Varying a minibinder against the THUMP domain of tRNA sulfurtransferase

The target is the THUMP domain of Escherichia coli tRNA sulfurtransferase.

Target sequence: LAIRDALTRIPGIHHILEVEDVPFTDMHDIFEKALVQYRDQLEGKTFCVRVKRRGKHDFSSIDVERYVGGGLNQHIESARVKLTNPDVTVHLEVEDDRLLLIKGR

Starting binder: GIITLIIELEKQKGQKHPDRIQAPIDTDNKVFIVEVTGGDEDDPRTKRIKRDIERVVSDWLNQ

A model of the two together, with the target as the first chain:
Amino acid sequence: LAIRDALTRIPGIHHILEVEDVPFTDMHDIFEKALVQYRDQLEGKTFCVRVKRRGKHDFSSIDVERYVGGGLNQHIESARVKLTNPDVTVHLEVEDDRLLLIKGR
Amino acid sequence: GIITLIIELEKQKGQKHPDRIQAPIDTDNKVFIVEVTGGDEDDPRTKRIKRDIERVVSDWLNQ
């Protein structure tokens, strides 16, 4: 995206993420949405899940990481969890009732 | 569709987390929806960066 390159030249900007902002209901819904987004990207790869969480929830960041990581591992036969130096890091941000999905291709 | 750019600013001394600015884009109509939100609105650096973002977006939209 050419506009992203132009924006990164502005002094004071560190990083630009392209995200899809969607609602979610529970950790299972987060997993299902992550599966749709990341299935193709994770085939044949090692991965880990990193979660940033903001707001008040009945689950922790680690709860989401374990739930989603396990689900992706179970549903993508060729993917494998690797906590150190994985091929892909799945970044999820959960803020209140919204999930931020990093768009990747 | 609508895609949001999350623009993370360089951390300033004493910050645990970088400030973030949101800039939504309507990709179907090639319209940058310039409702640039987030960050410390009283901070002069944030004000300058938001202004620069709006300028870059405006230039892009007029191509």

Nothing here is measured in a lab: both the structures and the effects of mutations are computer predictions.

The first candidate is R48M. On the binder's helix, R48 rests against the target's P11 and hydrogen bonds to its backbone. Is the mutation expected to enhance or reduce affinity?

Prediction: neither. M48 makes no lasting contact with the target, which suggests that the link to P11 is dispensable. The starting design remains the parent, the best design so far and the one each new candidate is made from.

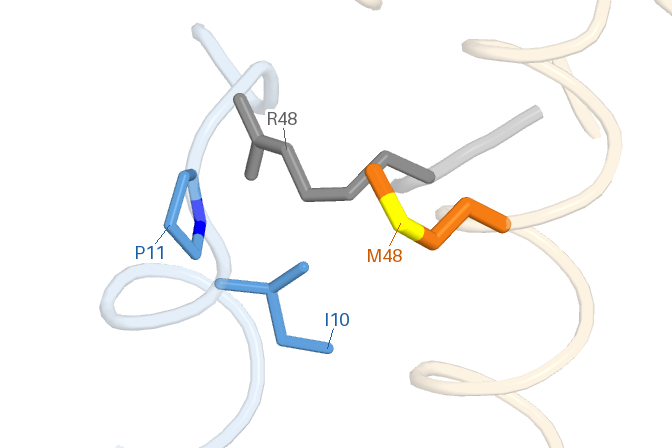
R48M beside target I10 and P11, with the old side chain in gray, the new one in orange and target residues in blue. In every panel, a dashed line is a polar contact in that particular model; some don't hold up in repeat predictions, and the text doesn't count them.

I7, on the binder's first strand, nestles against the target's I13 and I16. Would I7Q bind any differently from the parent?

Prediction: yes, more weakly. The candidate cannot be placed on the target with confidence. Glutamine brings a polar amide to a hydrophobic patch, where it probably gives up water without finding hydrogen bonds in return.

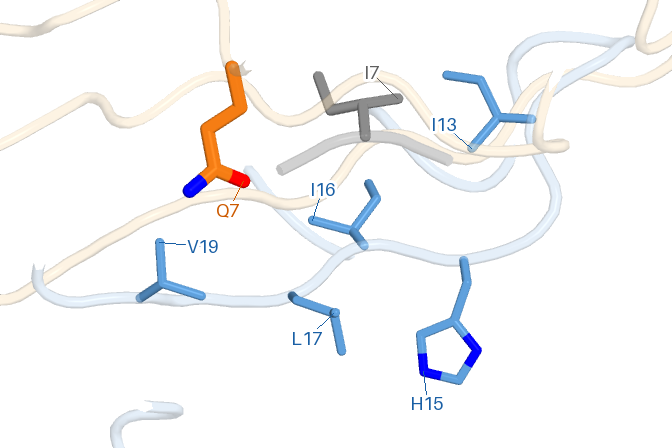
I7Q laid onto the parent's pose, with target I13, H15, I16, L17 and V19.

On the same strand, T4 forms a backbone hydrogen bond with target V19 and also leans against it. Which tag fits T4S: better, worse or tie?

Prediction: tie. Serine, a methyl group smaller, loses the packing but keeps the backbone bond. That methyl seems to contribute little.

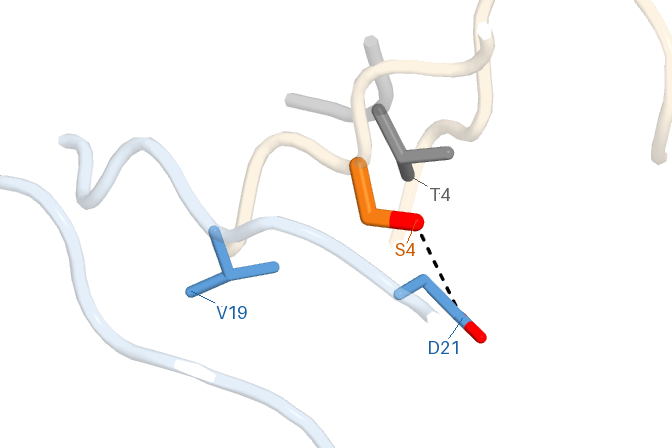
T4S with target V19 and D21.

R20, on the binder's second strand, makes a salt bridge with target E93 while lying near the target's positive K52 and R54. Should we expect R20I to raise or lower affinity?

Prediction: lower it. No reliable bound arrangement emerges. Isoleucine removes any repulsion from the positive neighbors, but losing the salt bridge and arginine's long reach likely costs more.

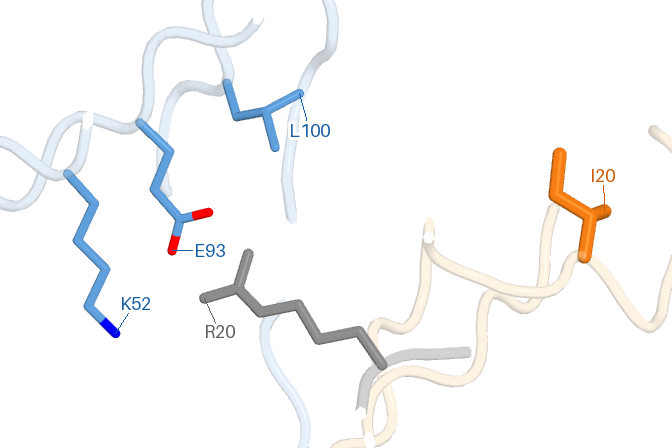
R20I laid onto the parent's pose, with target K52, E93 and L100.

E8, on the binder's first strand, pairs its backbone with target H14 and H15 and sits against H15. Would E8R change how the binder holds on?

Prediction: yes, it binds more weakly. Its placement is uncertain, so there are no new contacts to read. Arginine can make the same backbone bonds, which points to its charge or bulk as the likely problem.

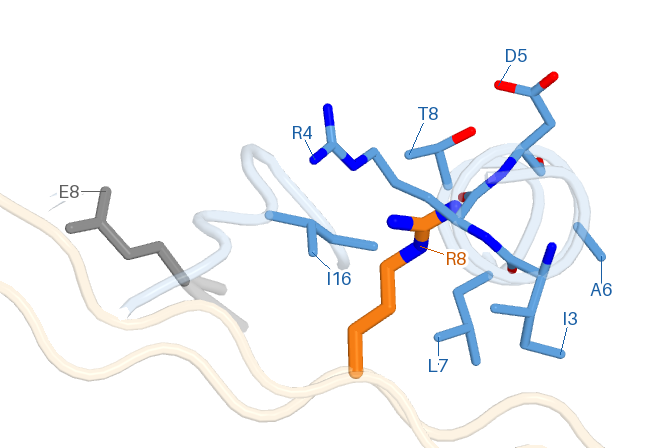
E8R laid onto the parent's pose, with target I3, R4, D5, A6, L7, T8 and I16.

E35 lies on the binder's third strand and has no regular contact with the target. Is E35R better, worse or a tie?

Prediction: better, and it becomes the parent. R35 makes no regular contact either. Elsewhere, binder E8 trades its packing against target H15 for a hydrogen bond to it. The effect may be indirect, and the contacts do not clearly explain it.

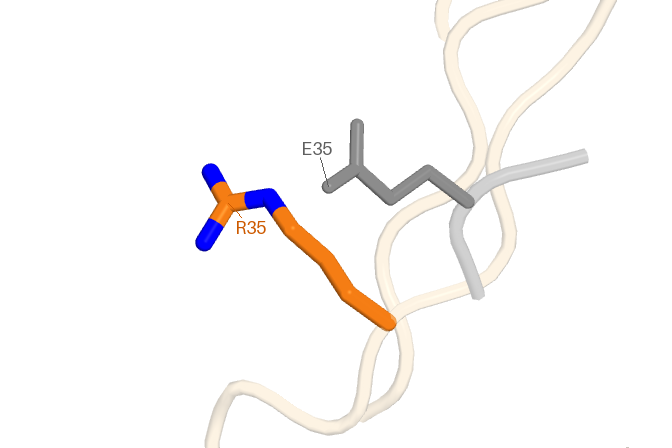
E35R, with the old binder laid onto the new pose and no target residue near enough to draw.

R20K puts lysine in place of the binder arginine that pairs with target E93. Is it expected to enhance or reduce affinity?

Prediction: reduce it, by a lot. The candidate has no trustworthy pose. Since lysine keeps the charge, a positive group alone appears insufficient. Both substitutions at this position fit a need for arginine's length and its flat, hydrogen-bonding guanidinium group.

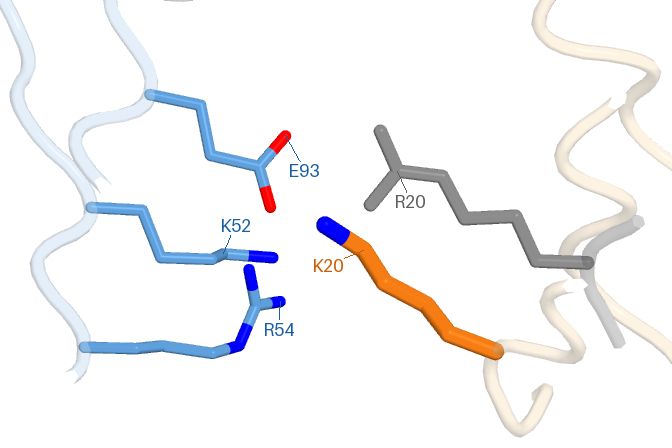
R20K with target K52, R54 and E93.

I7N/R48V changes both the strand residue that touches target I13 and I16 and the helix residue that bonds to the backbone of target P11. Would the pair alter binding?

Prediction: yes, it is far weaker, with no dependable placement. The mutations are not tested separately, but the earlier single changes make I7N the likelier cause: like I7Q, it offers an amide to a hydrophobic surface.

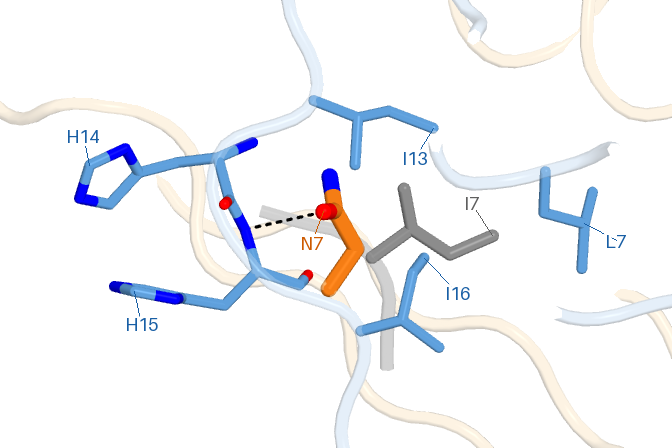
I7N with target L7, I13, H14, H15 and I16.

On the binder's helix, D52 lies against target I10. Does D52V rate as better, worse or a tie?

Prediction: tie. V52 still touches I10, while binder E8 and L9 pick up packing against target H15 and I13, respectively. Valine looks a natural partner for isoleucine, but perhaps this spot is too exposed for it to matter. The parent keeps D52.

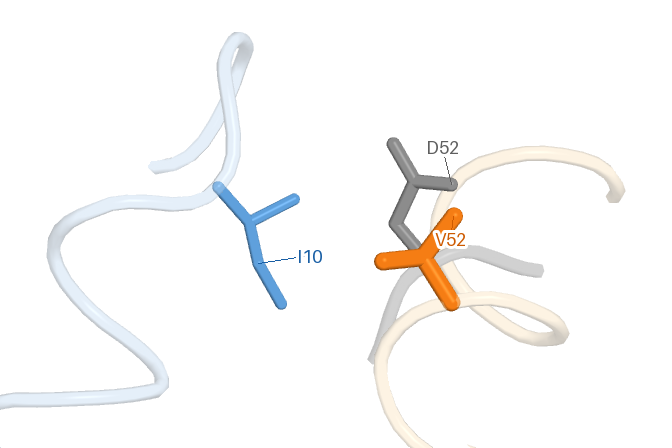
D52V with target I10.

R45, also on the helix, only grazes target G12. Is R45H expected to strengthen or weaken binding?

Prediction: neither. H45 has no persistent contact with the target, and so faint a touch was probably worth little to begin with.

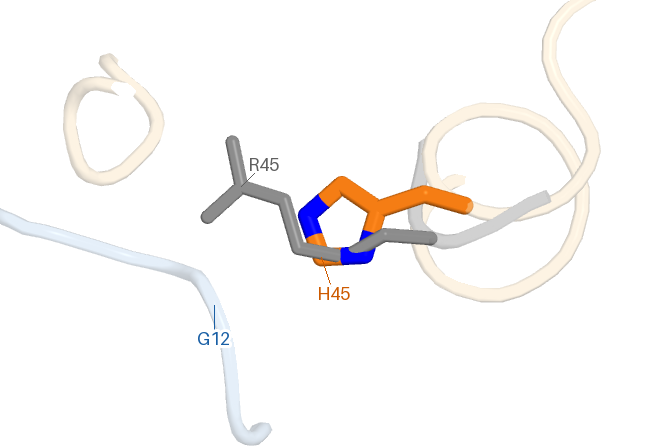
R45H with target G12.

G38, on the binder's third strand, has no side chain and no settled contact with the target. Would G38R bind any differently?

Prediction: yes, more strongly, and the mutation is carried forward. R38 comes close to target R54, a pairing of like charges that does not explain the gain. Attraction to the acidic target residue E95 nearby may help, although no salt bridge appears in this candidate.

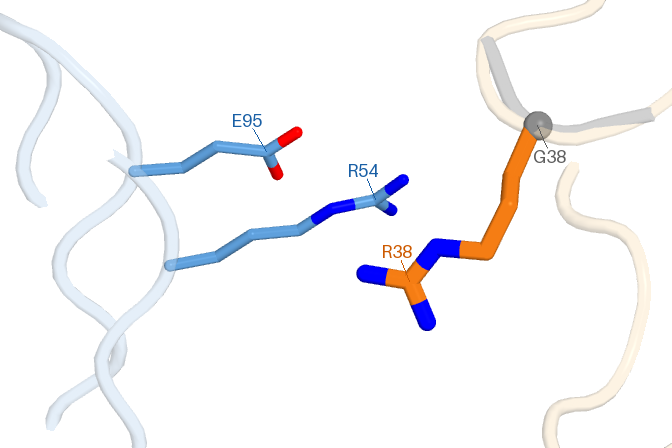
G38R with target R54 and E95, the old binder laid onto the new pose.

H17 sits in a binder loop without a regular partner on the target. Which tag suits H17E: better, worse or tie?

Prediction: tie. E17 finds no partner either, which may be why the added charge makes no difference. Binder I6 gains packing against target L17, but the parent stays as it is.

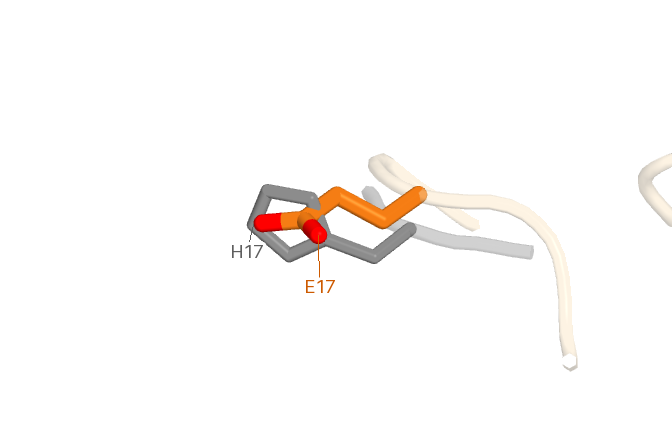
H17E, with no target residue near enough to draw.

T4D puts a negative charge on the binder's first strand, where threonine touches target V19 and bonds to its backbone. Should affinity rise or fall?

Prediction: it rises, making this the new parent. D4 keeps both interactions with V19 and sits near target D21, which should repel it. Meanwhile, binder R38 now packs against target R54. That shift may contribute, since the local contacts offer no explanation.

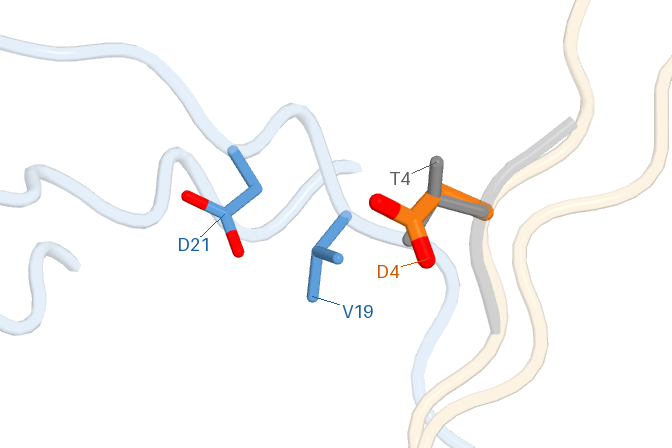
T4D with target V19 and D21.

Q22, on the binder's second strand, hydrogen bonds to target D21. Would Q22R make a difference to binding?

Prediction: yes, it is weaker. R22 forms a salt bridge with D21, but binder R38 loses its packing against target R54 and a salt bridge it has in the parent with target E93. Binder I6 also loses touch with target L100, and binder R20 ends up near target K52. The new ion pair apparently costs more in its surroundings than it earns.

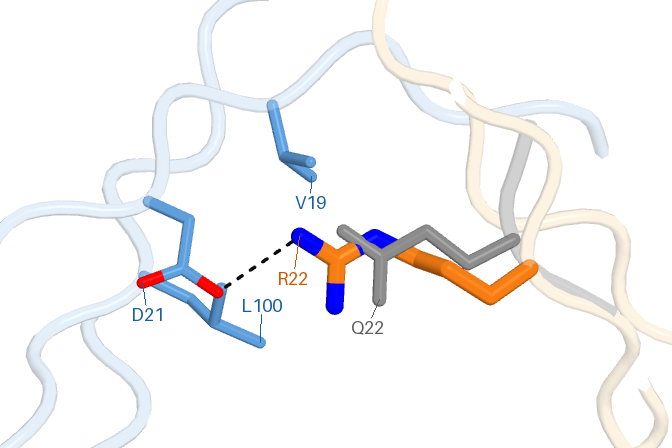
Q22R with target V19, D21 and L100.

E10, in the loop after the binder's first strand, makes a backbone hydrogen bond with target G12 and rests against G12 and H14. Is E10K better, worse or a tie?

Prediction: worse. K10 retains those contacts and adds one with target I13, so the contacts do not account for the drop. This region may prefer a negative charge to a positive one, which would also fit E8R.

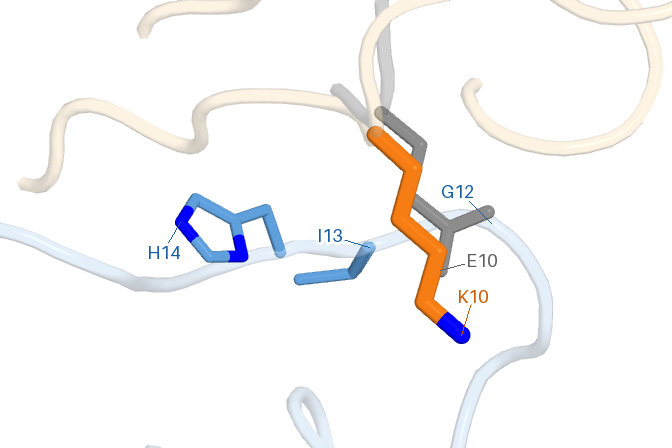
E10K with target G12, I13 and H14.

D4T/P24D restores threonine where binder D4 contacts target V19 near D21, and replaces a second-strand proline that has no stable target contact. Is the pair expected to enhance or reduce affinity?

Prediction: enhance it, and both mutations pass into the parent. T4 keeps the V19 contacts without placing a like charge by D21, while D24 does not engage the target. Removing proline could help the strand, and position 4 earlier favored aspartate, but P24D is never tried alone, so neither mutation can take the credit.

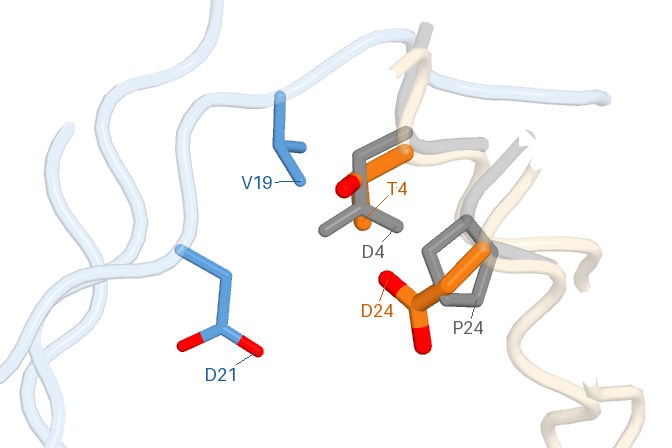
D4T/P24D with target V19 and D21.

H17W/R38N alters a binder loop residue with no regular contact, along with the arginine that now lies against target R54 and forms salt bridges with target E93 and E95. Would this candidate bind differently?

Prediction: yes, more weakly. W17 settles against target K52, while N38 merely brushes R54. Like charges also approach each other: binder E8 and target E93, and binder R20 and target K52. The lost salt bridges are a plausible cause, though the tryptophan may share the blame.

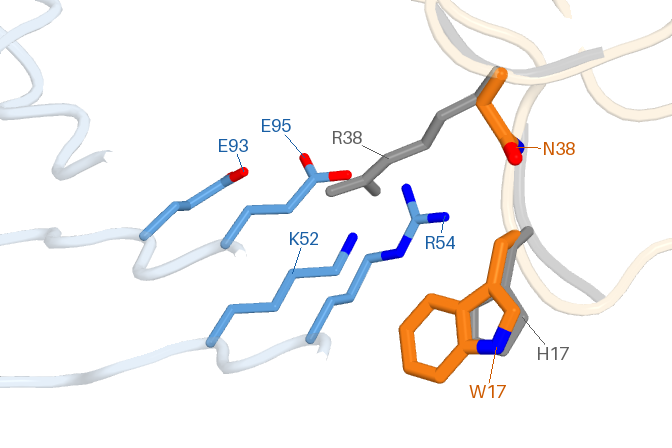
H17W/R38N with target K52, R54, E93 and E95.

I7L/E8M changes neighbors on the binder's first strand. I7 touches target I13 and I16, while E8 pairs with the backbone of target H14 and H15 and also packs against and hydrogen bonds to H15. Better, worse or tie?

Prediction: tie. The new leucine touches target L7 and I16. M8 keeps the backbone pairing and the H15 packing, losing the extra hydrogen bond, and binder I6 loses contact with target L100. Preserving the pairing and a hydrophobic position 7 seems sufficient, although the mutations could be offsetting each other.

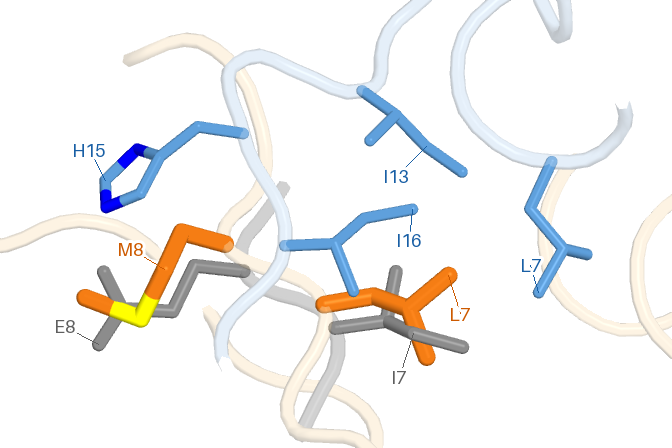
I7L/E8M with target L7, I13, H15 and I16.

L5, on the binder's first strand, lies against target I16 and E18. Is L5F expected to raise or lower affinity?

Prediction: neither. F5 keeps both contacts and extends to target I3 and L7. There appears to be room for a ring, but touching more residues brings no predicted advantage, and the parent keeps leucine.

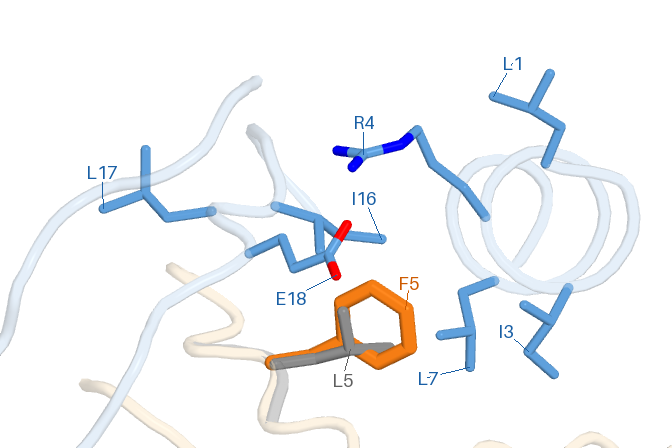
L5F with target L1, I3, R4, L7, I16, L17 and E18.

The best design overall is the D4T/P24D candidate, which differs from the start by P24D/E35R/G38R. It is predicted to bind far better than the starting binder, and its interface is modelled with confidence.

Final binder: GIITLIIELEKQKGQKHPDRIQADIDTDNKVFIVRVTRGDEDDPRTKRIKRDIERVVSDWLNQ

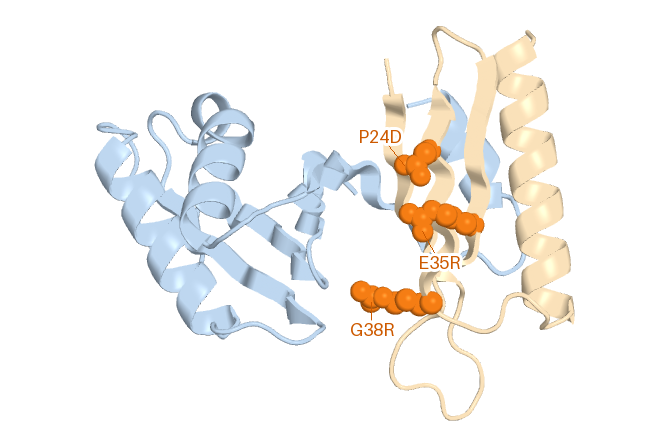
The final complex, with the target in pale blue, the binder in pale orange and the side chains that differ from the start as orange spheres.

What does this target want from a binder? The predictions favor a strand that pairs with the target's backbone, with binder positions 4, 6 and 8 bonding to target V19, L17, H15 and H14, and loop position 10 continuing to G12. Beside that pairing, hydrophobic side chains at binder positions 5, 6 and 7 cover target I13, I16, V19 and L100. Position 7 suits isoleucine, or leucine in the one pair tried, and position 5 accepts leucine or phenylalanine. The binder's helix adds I49, I53, V56 and W60 against target I3, A6, L7, I10 and I13, though no mutation tests those positions.

The predictions also favor arginine at binder positions 20 and 38, with both reaching target E93 and R38 reaching E95 as well, and glutamine at 22 opposite target D21. R35 is favored without any direct contact, and D24 as part of a pair. Positions 4, 45, 48 and 52 appear more forgiving.

The changes to avoid, by these predictions, are polar amides at position 7, positive charges at 8 or 10, arginine at 22 and replacing R20, even with lysine. An added contact or salt bridge is best judged by what happens to the rest of the modelled interface.